A binder for this site on a bacterial response regulator has to satisfy several kinds of chemistry at once. Phenylalanine, methionine and proline offer nonpolar surface to bury, but they lie among positively charged arginines and an acidic, polar loop. Covering such groups displaces water, a cost that salt bridges and hydrogen bonds must repay.

Target sequence: MTKLLIVEDNAFNRDMLGRRLQNRGYTLCYAETGEAALDIAQRELPDLVLMDIGLGDGIDGLETTRRLKHIPATSRMPVIALTAHALASDRERSLEAGCSDYDTKPVDMPRLLAKIEALLPAVGN

Starting design, an 87-residue minibinder: MSEHARAIARFYEAMYRNLEDWLIEELRDKGRPMEELLGLAIRAADSFLREARDRYGLDGAELEVLRRSFERQYREHERALRRAAAR

Backbone model:
Amino acid sequence: MTKLLIVEDNAFNRDMLGRRLQNRGYTLCYAETGEAALDIAQRELPDLVLMDIGLGDGIDGLETTRRLKHIPATSRMPVIALTAHALASDRERSLEAGCSDYDTKPVDMPRLLAKIEALLPAVGN
Amino acid sequence: MSEHARAIARFYEAMYRNLEDWLIEELRDKGRPMEELLGLAIRAADSFLREARDRYGLDGAELEVLRRSFERQYREHERALRRAAAR
């Protein structure tokens, strides 16, 4: 069962994205801050992380990603950055932090699903 | 209004417009009450206004422009939900 971690501090964005992904057969866990994401990722061991880079409180999403990449248990988890704008600097900064891919908000579900599927291991299931 | 403020306002307008499909899914596919979903739409608008202010620094006049846009979009969401519920 594929498990995704959504890191998003806005409750409406988090609920909307989570419910839409659940409807596609994913199991979800959630973090509201970067600090919580570090703890939850280590406990829940999700297969992929969706990271809002513009987290409001505490460490931001790029710093959270950098820290995930330095923790052995989480360092190989693919991270997709979600950003308010498709600015070139946001893409470059996301990749430099260790994100595996990047996408924009509002989420285009078909595009996001394709990126998720591309980053998950291709297992014979 | 600055280019920055316009870009942020357009971003939040798009985020709020995007709620419509999700609200209809929650009504039709999950059976959530329309009154609950309309309440969520109001609270989402308030949340987006706070983010525009706190994260991106929009001032009171800029927030008022965004609030009026959300008021127009809310009426559209309400109509869409009523049409979906009348089926």
């Amino acid at each position: 069962m594929t498990k995704l971690l959504i890191v998003e501090d806005n409750a409406f964005n988090r609920d909307m994205l989570g419910r839409r992904l659940q409807n596609r057969g994913y199991t979800l866990c959630y973090a509201e801050t970067g600090e919580a994401a570090l703890d939850i990722a280590q406990r829940e061991l999700p297969d992929l992380v969706l990271m809002d880079i513009g987290l409001g409180d505490g460490i931001d999403g790029l710093e959270t990603t950098r820290r995930l990449k330095h923790i052995p248990a989480t360092s190989r988890m693919p991270v997709i950055a979600l950003t308010a704008h498709a600015l070139a600097s946001d893409r470059e900064r996301s990749l430099e932090a260790g994100c595996s891919d990047y996408d924009t908000k509002p989420v285009d579900m078909p595009r996001l699903l394709a990126k998720i599927e591309a980053l998950l291991p291709a297992v014979g299931n | 209004m600055s280019e920055h403020a316009r870009a942020i306002a357009r971003f939040y307008e798009a985020m709020y417009r995007n709620l419509e499909d999700w609200l209809i899914e929650e009504l039709r596919d999950k059976g959530r009450p329309m009154e609950e979903l309309l309440g969520l739409a109001i609270r989402a608008a308030d949340s987006f206004l706070r983010e525009a202010r706190d994260r991106y620094g929009l001032d009171g006049a800029e927030l008022e422009v965004l609030r009026r846009s959300f008021e127009r979009q809310y009426r559209e969401h309400e109509r869409a939900l009523r049409r979906a519920a009348a089926r």

All structures and binding effects here are computed, not measured. The binder meets the target with its first two helices. Each round edits the working design, meaning the best variant so far.

## Round 1: positions 15 and 30

Met15 to Tyr with Lys30 to Tyr is predicted to make the binder far less sticky toward the target. Both sit in helix 1. Tyr15 keeps methionine's contacts with target Lys105 and Pro106, reaches Met16 and hydrogen-bonds to Asn13. Tyr30 rests against target Asn23 but loses lysine's hydrogen bond. Helix 2 also loses some packing against target Asn10 and Phe12, so the added bulk may disturb the wider fit.

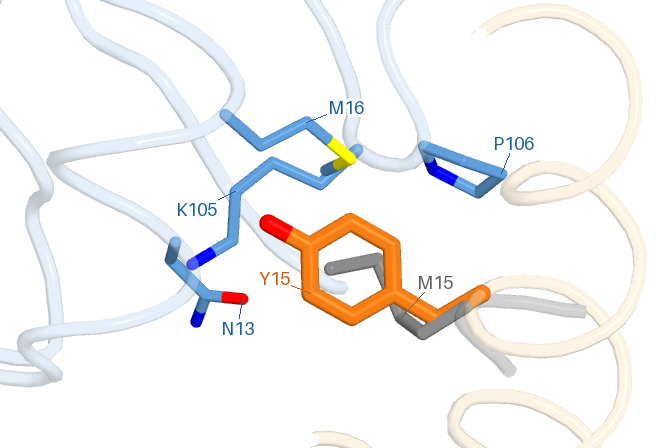
Met15 to Tyr beside target Asn13, Met16, Lys105 and Pro106, with the old side chain gray, the new one orange and target residues blue. Dashes in these pictures mark polar contacts in a single prediction; the discussion ignores those that don't recur across predictions.

## Round 2: positions 26 and 48

The variant with Glu26 to Pro and Phe48 to Val shows much poorer predicted binding. Glu26 forms a salt bridge with target Arg19, while Phe48, in helix 2, grazes target Asn10 and Asn13. The variant cannot be placed reliably on the target. Proline lacks a backbone amide hydrogen and may distort helix 1.

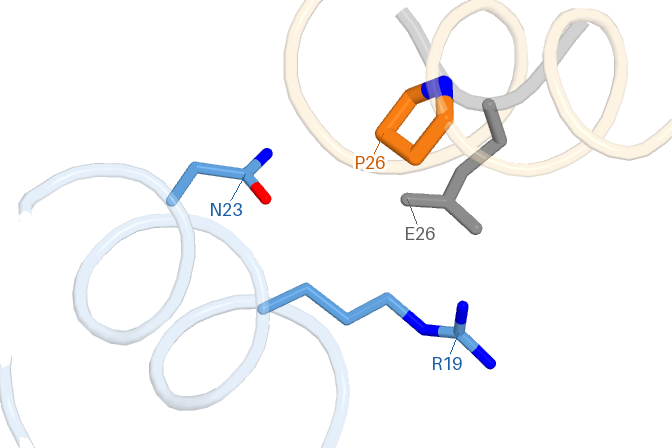
Glu26 to Pro near target Arg19 and Asn23.

## Round 3: positions 11 and 47

Phe11 to Ile with Ser47 to Thr greatly hinders modelled binding. Phe11, in helix 1, lies against target Ala84 and Lys105. Ser47, in helix 2, hydrogen-bonds to target Asn10 and touches Phe12. The new contacts are uncertain, but both replacements branch near the backbone, which may suit these helical sites poorly.

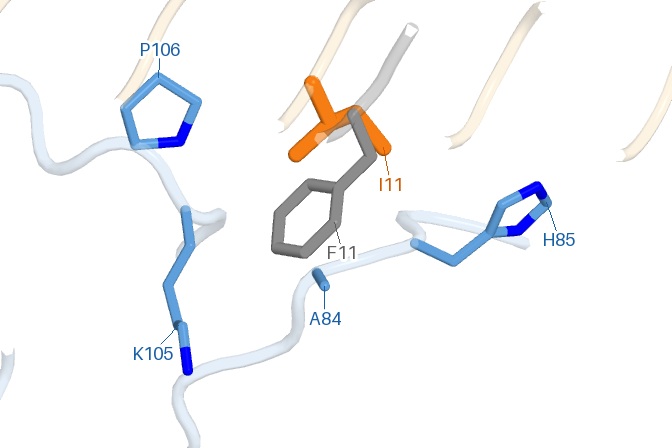
Phe11 to Ile near target Ala84, His85, Lys105 and Pro106.

## Round 4: positions 19 and 55

With Leu19 to Glu and Arg55 to Val, binding is expected to fall sharply. Leu19, in helix 1, brushes target Met16. Arg55, in helix 2, pairs with target Asp9 and hydrogen-bonds to the Gly54 backbone. No dependable complex emerges, but valine's side chain can make neither bond, and glutamate would put charge beside a nonpolar residue.

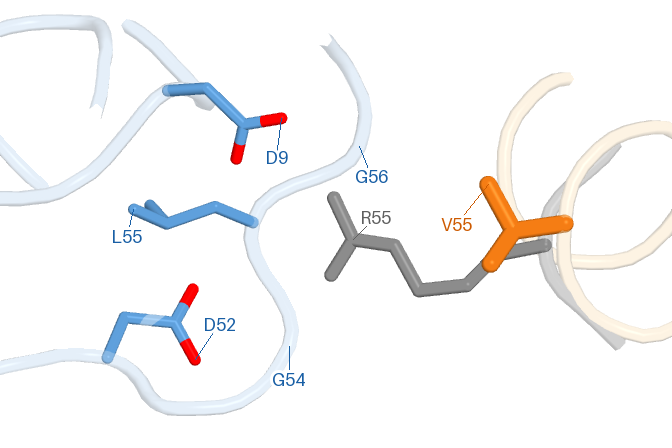
Arg55 to Val, overlaid on the earlier pose, near target Asp9 and Gly54.

## Round 5: positions 18 and 44

Asn18 to Arg with Ala44 to Val leaves the binder with a far weaker predicted grip. Asn18, in helix 1, sits against target Pro106, and Ala44, in helix 2, against target Phe12. Both edits add bulk and arginine adds charge, but without a trustworthy structure the loss cannot be traced to either.

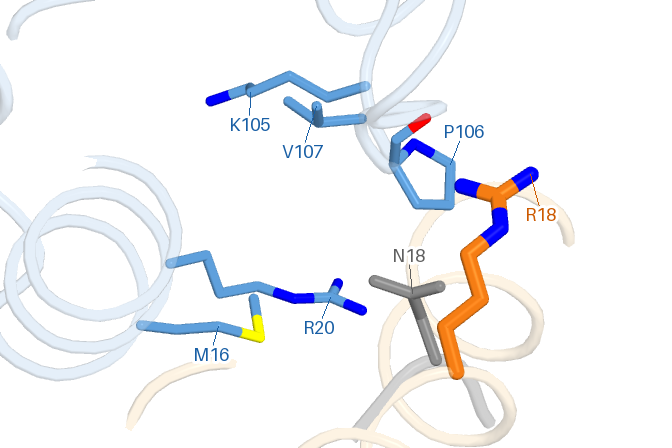
Asn18 to Arg, overlaid on the earlier pose, near target Arg20, Pro106 and Val107.

## Round 6: positions 25 and 26

The variant with Glu25 to Lys and Glu26 to Ser shows far poorer computed binding. These helix 1 glutamates pair with target Arg20 and Arg19, respectively. The new arrangement is unresolved, but removing both acids and adding a positive charge plausibly turns attraction into repulsion.

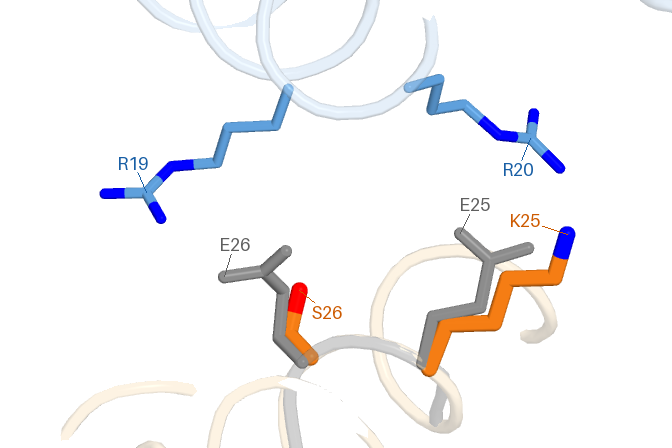
Glu25 to Lys and Glu26 to Ser, overlaid on the earlier pose, near target Arg19 and Arg20.

## Round 7: positions 11 and 51

Phe11 to Met with Glu51 to Tyr is predicted to hinder binding severely. Glu51, in helix 2, lies near the like charges of target Glu8 and Asp9, yet hydrogen-bonds to Asn10. The modelled complex is unreliable, but losing that bond, or the Phe11 ring against target Ala84 and Lys105, may outweigh any relief from repulsion.

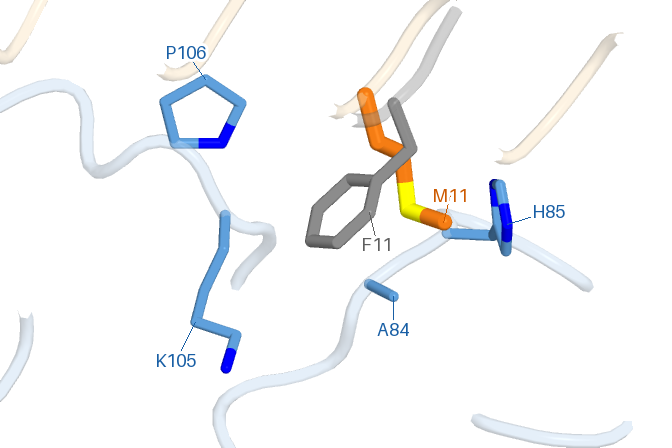
Phe11 to Met, overlaid on the earlier pose, near target Ala84 and Lys105.

## Round 8: positions 8 and 22

With Ile8 to Val and Trp22 to Tyr, both in helix 1, binding is expected to increase. Ile8 only skims target His85, whereas Val8 settles against Leu87. Tyr22 keeps tryptophan's contacts with target Met16 and Arg20 and adds Arg19, while binder Lys30 gains packing against target Asn23. The smaller ring may fit better among the arginines, though either edit could be responsible. Both enter the working design.

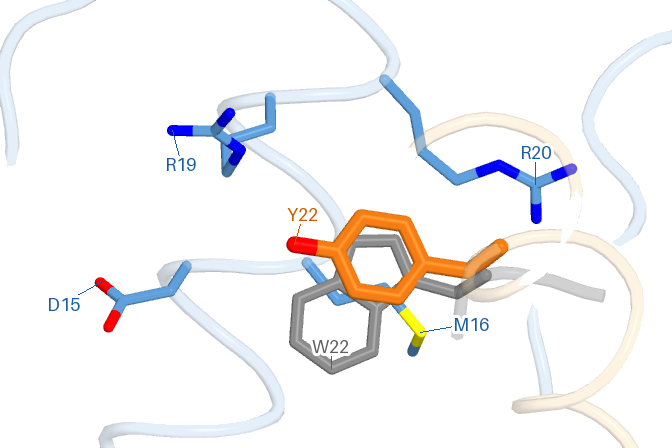
Trp22 to Tyr near target Asp15, Met16, Arg19 and Arg20.

## Round 9: positions 11 and 43

Phe11 to Glu with Arg43 to Trp makes the modelled binder much less sticky. In the working design, Phe11 touches target Ala84, Leu87 and Lys105, and Arg43, in helix 2, lies against target Phe12. The new contacts cannot be established. Glutamate may be costly to bury in a largely nonpolar patch, and tryptophan may crowd Phe12.

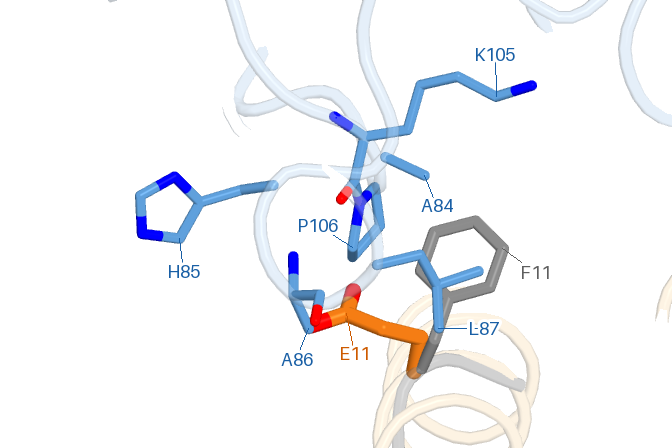
Phe11 to Glu, overlaid on the earlier pose, near target Ala84, Leu87 and Lys105.

## Round 10: positions 25 and 44

The variant with Glu25 to Ile and Ala44 to Ile shows much weaker predicted binding. In the working design, Glu25 bridges target Arg20 and Arg24, and Ala44 meets target Phe12. The variant's placement is uncertain, but isoleucine cannot form salt bridges at 25 and may be too large at 44.

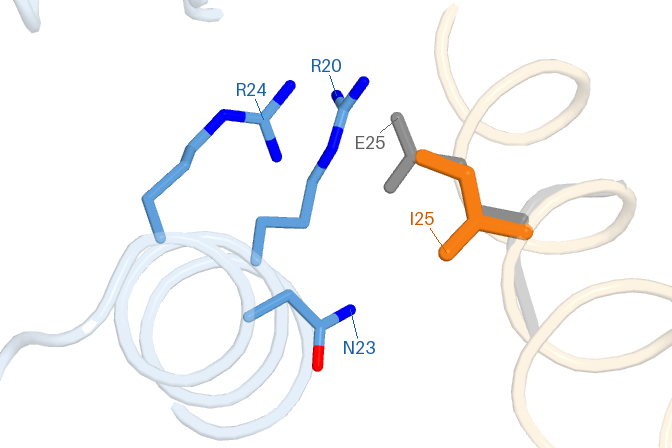
Glu25 to Ile, overlaid on the earlier pose, near target Arg20, Asn23 and Arg24.

## Round 11: positions 26 and 30

Glu26 to Gln with Lys30 to His is roughly neutral for computed binding. Gln26 gives up the salt bridge to target Arg19 and only brushes Arg19 and Asn23. His30 preserves lysine's hydrogen bond and packing with target Asn23. The bridge therefore seems dispensable, unless histidine compensates. Neither edit is kept.

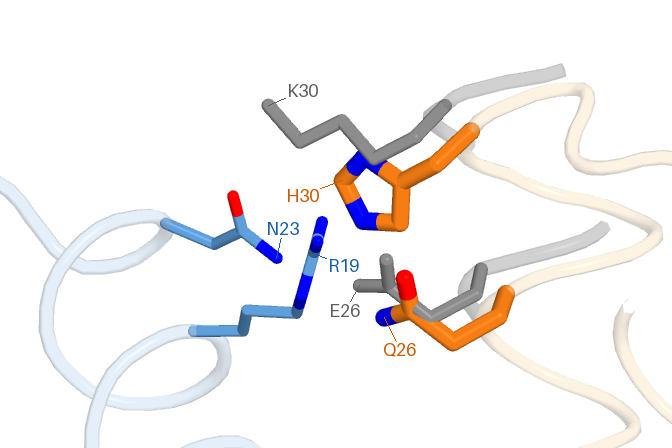
Lys30 to His and Glu26 to Gln near target Arg19 and Asn23.

## Round 12: positions 21 and 22

With Asp21 to Tyr and Tyr22 to Glu, binding is expected to drop steeply. Asp21, in helix 1, scarcely reaches target Arg20, whereas Tyr22 covers target Met16, Arg19 and Arg20. No reliable structure explains the loss, but an acid at 22 may be unable to replace the ring's broad packing, even beside arginines.

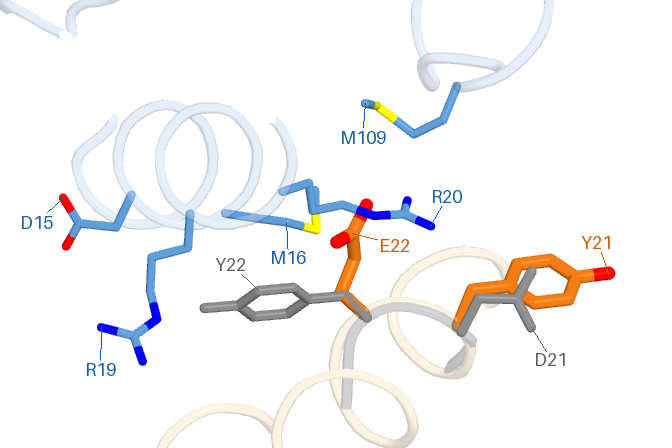
Tyr22 to Glu and Asp21 to Tyr, overlaid on the earlier pose, near target Met16, Arg19 and Arg20.

## Round 13: positions 32 and 55

Arg32 to Lys with Arg55 to Lys loosens the binder's predicted hold. Position 32, in a loop, still puts positive charge near target Arg19, and Lys55 retains the bonds to target Asp9 and the Gly54 backbone. Binder Lys30 loses its packing against target Asn23, but so small a change does not clearly explain the result.

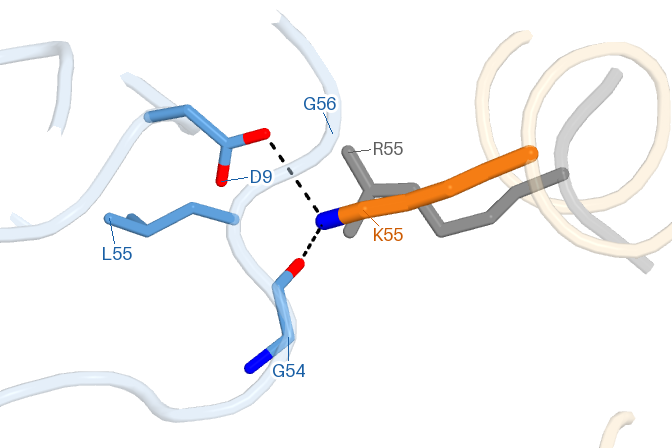
Arg55 to Lys near target Asp9, Gly54, Leu55 and Gly56.

## Round 14: positions 25 and 55

The variant with Glu25 to Trp and Arg55 to Gln shows far poorer modelled binding. Its contacts are undetermined, but neutral side chains cannot keep the salt bridges from Glu25 to target Arg20 and Arg24, or from Arg55 to target Asp9. Either loss could account for the decline.

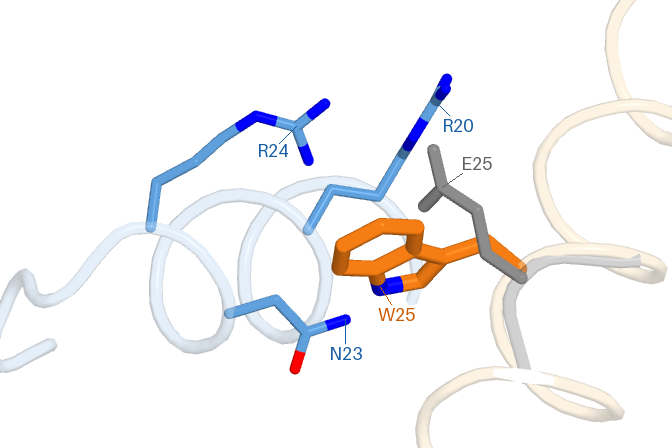
Glu25 to Trp, overlaid on the earlier pose, near target Arg20, Asn23 and Arg24.

## Round 15: positions 44 and 55

Ala44 to Val with Arg55 to Lys helps predicted binding. Val44 keeps alanine's contact with target Phe12 and extends to Met16, while binder Phe48 now rests against target Asn13. Lys55 maintains the bonds to target Asp9 and Gly54. Fuller nonpolar packing is a plausible cause, though neither edit is tested alone. Both join the working design. Each also appears in a losing pair, in rounds 5 and 13, so a poor pair need not mean two poor edits.

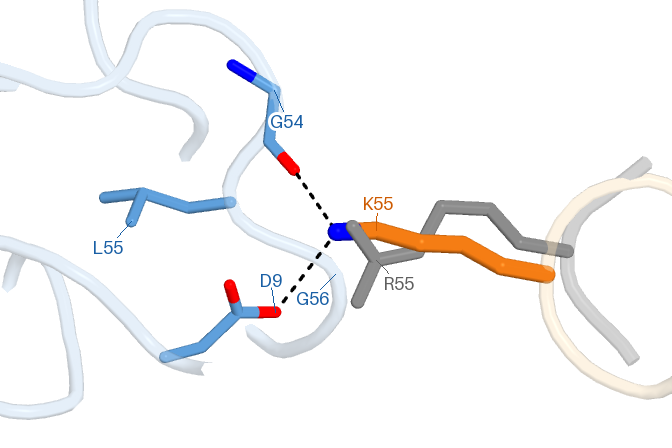
Arg55 to Lys beside target Asp9 and the loop from Gly54 to Gly56.

## Round 16: positions 51 and 55

With Glu51 to Ile and Lys55 to Gln, binding is expected to fall far below that of the working design. No credible complex results. Isoleucine cannot supply Glu51's hydrogen bond to target Asn10, and glutamine lacks the charge that pairs with target Asp9, so helix 2 may lose its polar attachment.

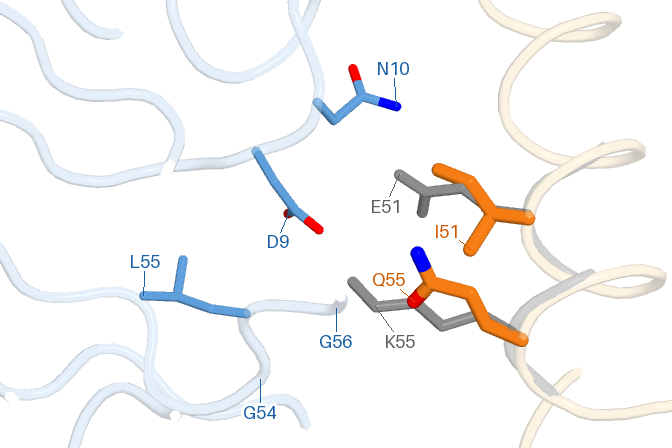
Lys55 to Gln and Glu51 to Ile, overlaid on the earlier pose, near target Asp9, Asn10 and Gly54.

## What the predictions favor

The best design of the series comes from round 15. It carries Ile8 to Val, Trp22 to Tyr, Ala44 to Val and Arg55 to Lys. Its interface is confidently modelled, and its predicted binding is far better than the starting design's.

Final sequence: MSEHARAVARFYEAMYRNLEDYLIEELRDKGRPMEELLGLAIRVADSFLREARDKYGLDGAELEVLRRSFERQYREHERALRRAAAR

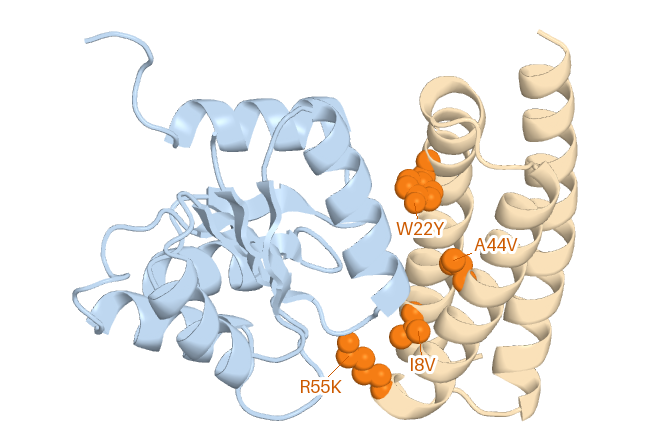
The final complex, with the target pale blue, the binder pale orange and side chains that differ from the start as orange spheres.

Because the edits come in pairs, preferences at single positions remain inferences. On binder helix 1, the predictions favor valine at 8, phenylalanine at 11 against target Ala84 and Lys105, and Ala14, Met15 and Asn18 around target Pro106. They favor tyrosine at 22 across target Met16, Arg19 and Arg20, and an acid at 25 facing target Arg20 and Arg24. Binder positions 26 and 30 appear to tolerate some polar alternatives.

On helix 2, they favor a compact nonpolar valine at 44 against target Phe12 and Met16, hydrogen-bonding side chains at 47 and 51 for target Asn10, and a positive charge at 55 for target Asp9. They argue against proline within helix 1, acids in place of the binder's packing residues at 11, 19 and 22, and loss of the complementary charges at 25 and 55.